The target is a bacterial DUF3293 domain-containing protein; DUF marks a domain of unknown function, and the sequence here may be one domain of a longer chain.

Target sequence: MRQLDQEQLLGAYRATRYVIRPHASTDGVEQVLRVGRLHPSLDAALAARGHREWAFLTAWNPGSRPRSKEENQRAQERLVSQLIAGGWGVAPAIGEAEDGSWSEQSLFVPGLPRADAERFGRAHGQVAVLVGRVGGPAELLFCSHAPAP

The site combines a helical stretch from Lys69 to Ala85, strand residues such as Pro92, Ile94 and Ser103, and loops around Arg21 to Gly28 and Gly87 to Val90. Charged Arg21, Lys69, Glu70 and Glu77 sit among nonpolar Val80, Ile84 and Pro92. The binder is a 94-residue minibinder.

Starting binder, the first parent sequence: MEIEITEERLKEIFGPVYENFLKEEGETLRKVIKKYKEGKIEEMSNEEMSVYGYVKVFLYIFLHFKLGVPMENEELYEEVFKKVLDKLKKVLNR

Structures and binding outcomes alike are computed, not measured: each verdict reflects how a structure prediction model scored the interface. A swap that improves on the parent sequence is kept and becomes part of the next parent.

Round 1: what does isoleucine in place of Val91 do? Val91 sits in the binder's helix 4 and has no steady contact with the target.

Result: predicted affinity holds level, and the parent sequence stays. Ile91 makes no steady contact either. Val17 no longer touches the target's His23, nor does Tyr54 pack on Pro22. Exchanging one nonpolar side chain for another away from the interface probably changes little.

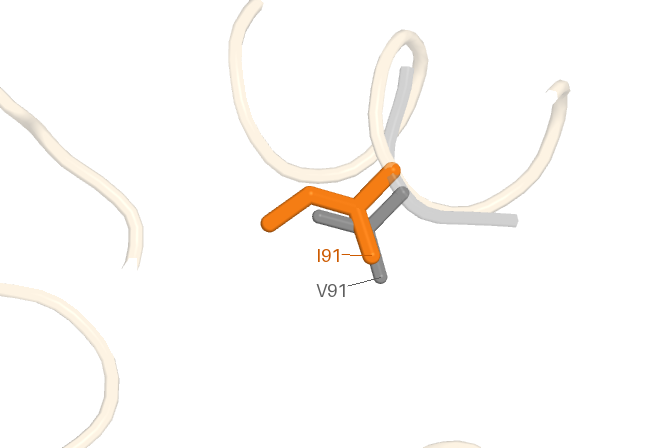
Binder residue 91, with the old valine in gray and the new isoleucine in orange; no target residue (blue in these close-ups) is near enough to be drawn. In every panel, a dashed line is a polar contact in that particular model; some don't hold up in repeat predictions, and the text doesn't count them.

Round 2: what about isoleucine in place of Leu76, also in helix 4 and also without steady target contact?

Result: the swap is computed to be neutral and is not carried forward. Ile76 reaches nothing on the target, though Tyr54 loses its packing on Pro22. Leucine and isoleucine are equal in size and both nonpolar, which likely explains the flat outcome.

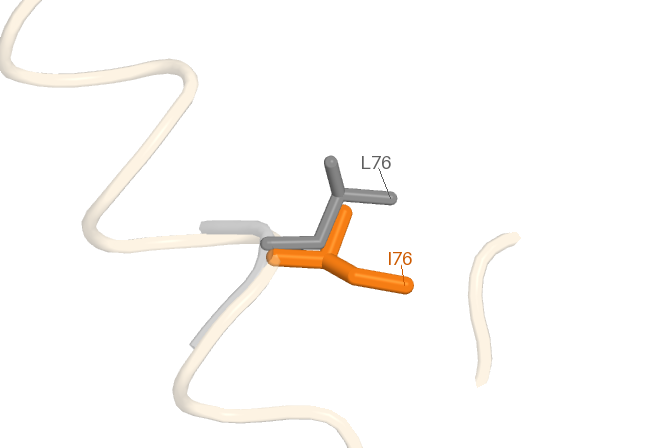
Isoleucine in place of Leu76, with no target residue near enough to be drawn.

Round 3: can helix 3 take lysine in place of Tyr54 together with valine in place of His64? Tyr54 packs on the target's Arg21, Pro22 and Pro92, and its side chain hydrogen-bonds to the backbone of Pro22. His64 packs on Ile84.

Result: the pair is predicted to impair binding severely, so both swaps are dropped. The model gives no reliable placement, so new contacts can't be read. Lysine would bring positive charge near Arg21 and remove an aromatic ring, a plausible cause, but the two swaps were not separated.

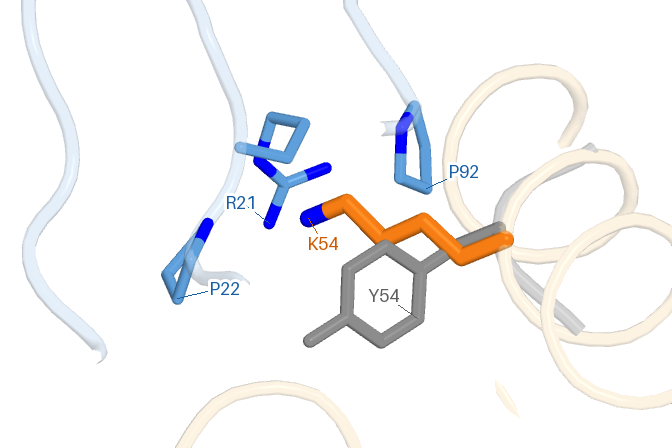
Lysine in place of Tyr54, laid onto the earlier design's pose, near the target's Arg21, Pro22 and Pro92.

Round 4: what follows from serine in place of Glu72, in a loop, plus alanine in place of the binder's Val80, in helix 4? Neither old residue steadily touches the target.

Result: the pair is expected to help, and both swaps join the parent sequence. Neither new residue gains a steady contact, while Val17 loses His23 and Tyr54 loses its packing on Pro22. The contacts don't explain the gain, and it can't be assigned to either swap.

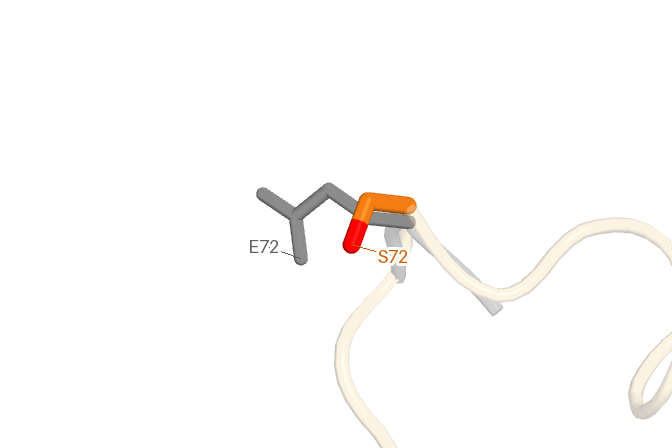
Serine in place of Glu72, with no target residue near enough to be drawn.

Round 5: how do two loop swaps fare, glutamate in place of Pro16 and leucine in place of Ile41? Pro16 has no steady target contact; Ile41 packs on Glu70.

Result: predicted affinity increases, and both are carried forward. Glu16 now packs on Ala24, and its side chain hydrogen-bonds to the backbone of Gly28. Leu41 touches Lys69 as well as Glu70. The added contacts may account for the gain, but the shares of the two swaps are unknown.

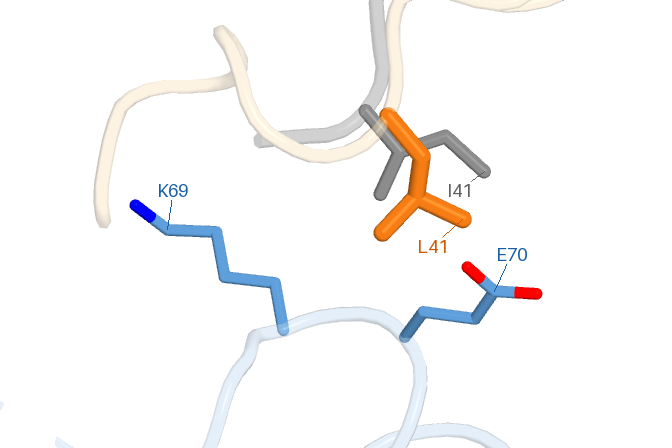
Leucine in place of Ile41, near the target's Lys69 and Glu70.

Round 6: does asparagine work in place of Tyr60? This helix 3 residue packs on the target's Val80.

Result: the swap is computed to be highly unfavorable, and Tyr60 stays. No dependable pose emerges for Asn60. A likely reason is polarity: asparagine is a poor partner for nonpolar Val80.

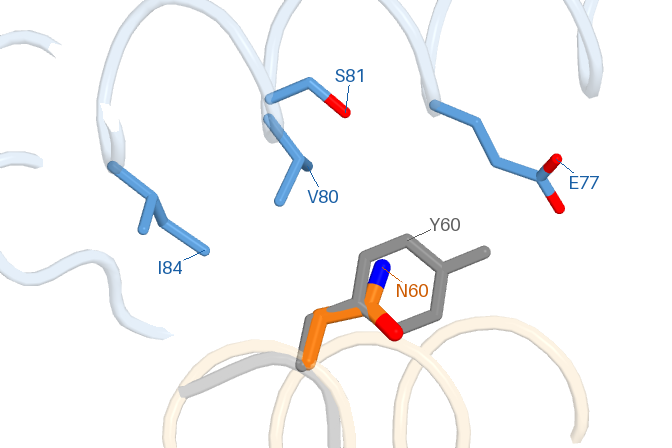
Asparagine in place of Tyr60, near the target's Glu77, Val80, Ser81 and Ile84.

Round 7: what if tyrosine takes the place of Glu16 while isoleucine takes the place of Phe65? Glu16 packs on Ala24 and bonds to the backbone of Gly28; Phe65, in helix 3, packs on Ile84 and Gly87.

Result: binding is expected to be hurt badly, so neither swap is kept. Tyr16 retains the earlier contacts and adds packing on Gly28, and Tyr60 gains Glu77. Ile65 keeps Ile84 but loses Gly87; elsewhere, Val17 leaves Pro22 and Ser50 leaves Ile94. These modest losses don't clearly explain so large a drop, and the swaps can't be told apart.

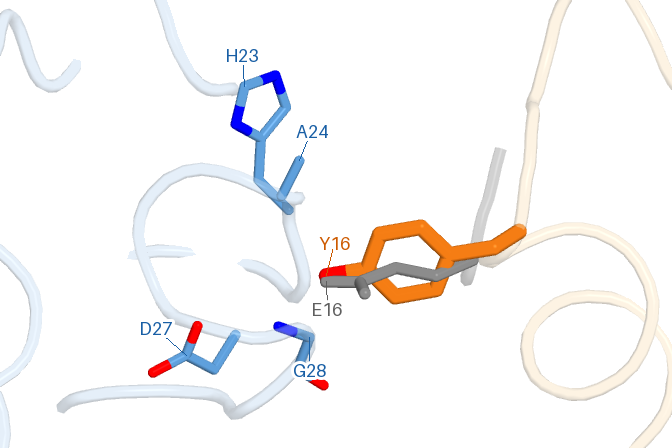
Tyrosine in place of Glu16, near the target's His23, Ala24, Asp27 and Gly28.

Round 8: is there room for glutamine in place of Asn46? Asn46 begins the contacts of helix 3 by packing on Ser103.

Result: predicted affinity decreases sharply, and Asn46 remains. Yet Gln46 packs on Trp102 and Ser103 and hydrogen-bonds to Ser103. The contact list alone would not foretell this; the longer side chain may simply fit poorly.

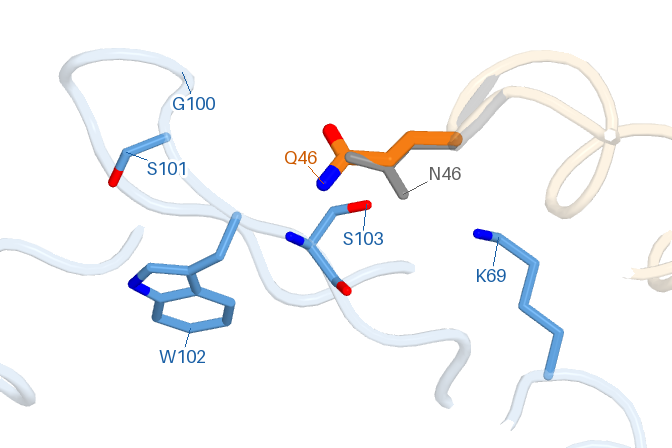
Glutamine in place of Asn46, near the target's Lys69, Gly100, Ser101, Trp102 and Ser103.

Round 9: what does proline do in place of Met71, a loop residue that packs on Ser81?

Result: the swap is predicted to improve binding by a large margin, and it enters the parent sequence. Pro71 packs on Ile84 as well as Ser81. Nearby, Tyr60 packs on and hydrogen-bonds to Glu77, and His64 bonds to the backbone of Ile84. Nonpolar proline meeting nonpolar Ile84 is a reasonable part of the explanation.

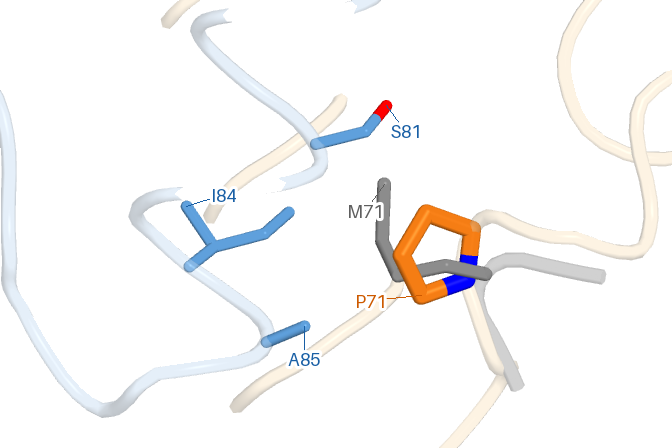
Proline in place of Met71, near the target's Ser81, Ile84 and Ala85.

Round 10: does methionine in place of Leu85 matter? The binder's Leu85 lies in helix 4, without steady target contact.

Result: no real change is predicted, and Leu85 stays. Met85 also touches nothing steadily, though Tyr60 loses its hydrogen bond to Glu77. Both side chains are nonpolar and similar in bulk, which fits the level outcome.

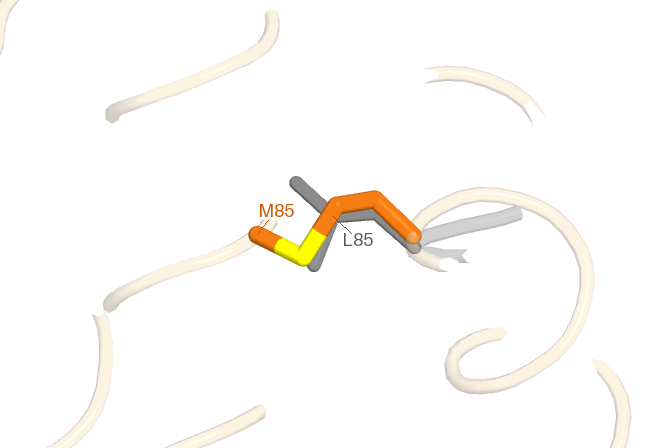
Methionine in place of Leu85, with no target residue near enough to be drawn.

Round 11: how about histidine in place of Asn46, which still packs on Ser103?

Result: the swap is expected to hurt binding greatly and is rejected. His46 has no trustworthy pose. Like glutamine, histidine is larger than asparagine, so limited space is again the likeliest reading.

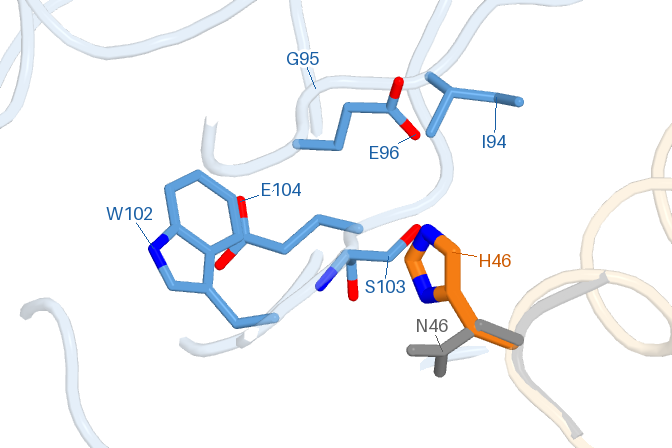
Histidine in place of Asn46, laid onto the earlier design's pose, near the target's Ile94, Gly95, Glu96, Trp102, Ser103 and Glu104.

Round 12: can leucine replace His64 while glutamine replaces Phe65? His64 packs on Ile84 and bonds to its backbone; Phe65 packs on Ile84, Gly87 and Trp88.

Result: the pair is computed to be neither favorable nor unfavorable, and the parent sequence stands. Leu64 and Gln65 both still pack on Ile84, but the backbone bond and the Gly87 and Trp88 contacts go. Glu42 gains a backbone bond to Lys69 and Ile61 gains Ile84, while Val57 loses Val90 and Pro71 loses Ile84. Gains and losses may offset one another.

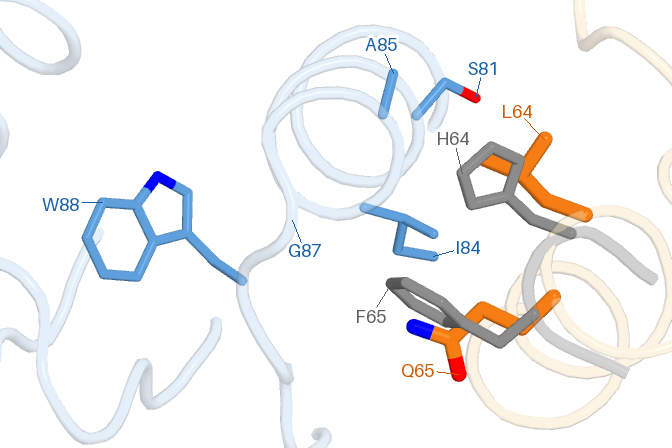
Leucine in place of His64 and glutamine in place of Phe65, near the target's Ser81, Ile84, Ala85, Gly87 and Trp88.

Round 13: what happens with serine in place of Ile61, a helix 3 residue that packs on Val90?

Result: predicted affinity increases, and Ser61 is carried forward. It makes only slight contact with Ile84 and Val90, so contacts don't explain the gain. Serine's smaller size may ease crowding, but that is tentative.

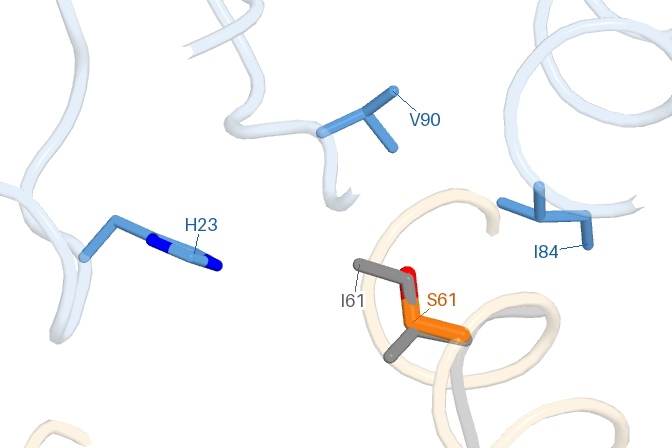
Serine in place of Ile61, near the target's His23, Ile84 and Val90.

Round 14: what do alanine in place of Glu16 and tyrosine in place of Met44 do together? Glu16 packs on Ala24; Met44, in a loop, makes a backbone hydrogen bond to Lys69.

Result: the outcome is predicted to be flat, and neither swap is kept. Ala16 has no steady contact, while Tyr44 keeps the backbone bond. Met49 gains packing on Gln105 but loses its backbone bond there. Small alanine gives up Ala24 at no visible net cost, though Tyr44 could be masking one.

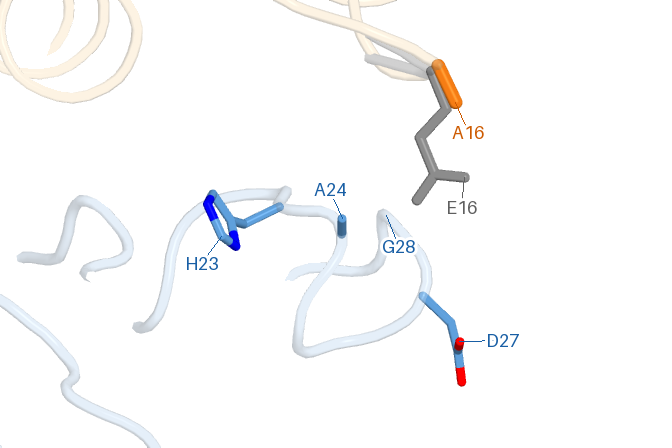
Alanine in place of Glu16, near the target's His23, Ala24, Asp27 and Gly28.

Round 15: can valine stand in place of Tyr60, which packs on Glu77 and Val80?

Result: binding is expected to stay much the same, so Tyr60 remains. Val60 keeps Val80 but loses Glu77. Pro71 trades Ser81 for Ala85, and Met49 loses its backbone bond to Gln105. Valine is nonpolar, which may be why it is tolerated where asparagine is not.

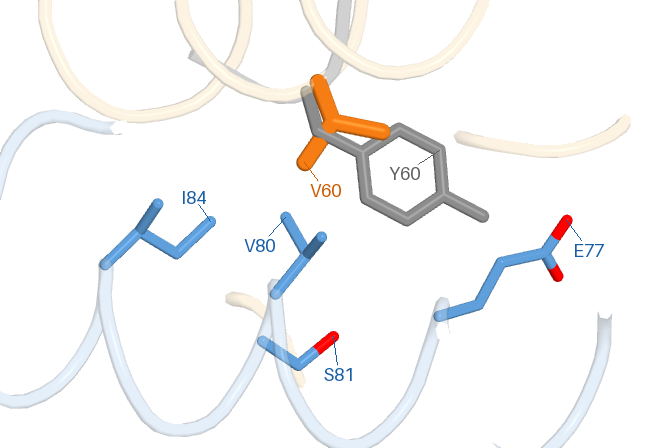
Valine in place of Tyr60, near the target's Glu77, Val80, Ser81 and Ile84.

The overall best is the parent sequence set in round 13, predicted to bind far better than the starting design. It carries Glu16, Leu41, Ser61, Pro71, Ser72 and Ala80.

Final binder: MEIEITEERLKEIFGEVYENFLKEEGETLRKVIKKYKEGKLEEMSNEEMSVYGYVKVFLYSFLHFKLGVPPSNEELYEEAFKKVLDKLKKVLNR

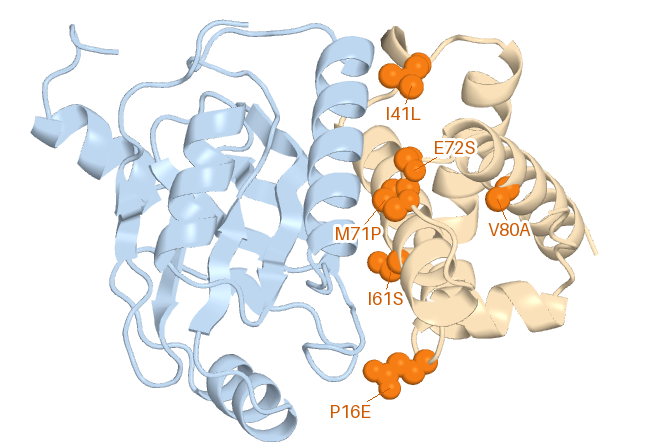
The whole final complex, target pale blue and binder pale orange, with the side chains that differ from the start as orange spheres.

What does this target want from a binder? The predictions favor a compact asparagine at position 46, beside Ser103; both larger replacements do badly. Position 60 should offer a nonpolar surface to the target's Val80: tyrosine and valine serve, asparagine does not. Proline at 71, against Ser81 and Ile84, brings a large predicted gain, and serine at 61 beats isoleucine.

Other lessons are less certain because swaps came in pairs. Tyrosine at 54 looks worth keeping beside Arg21 and the prolines, and adding positive charge there looks risky. Glutamate at 16 and leucine at 41 help as a pair, but alanine at 16 also passes when Tyr44 accompanies it. Leucine at 64 with glutamine at 65 is tolerated, so neither the His64 bond nor the aromatic ring at 65 appears essential.

The final model also pairs Glu25 with Arg21 and Lys56 with Glu77. These opposite charges make chemical sense, but no round tests them. Finally, avoid judging a swap by its contact count: glutamine at 46 gains contacts and still fares far worse.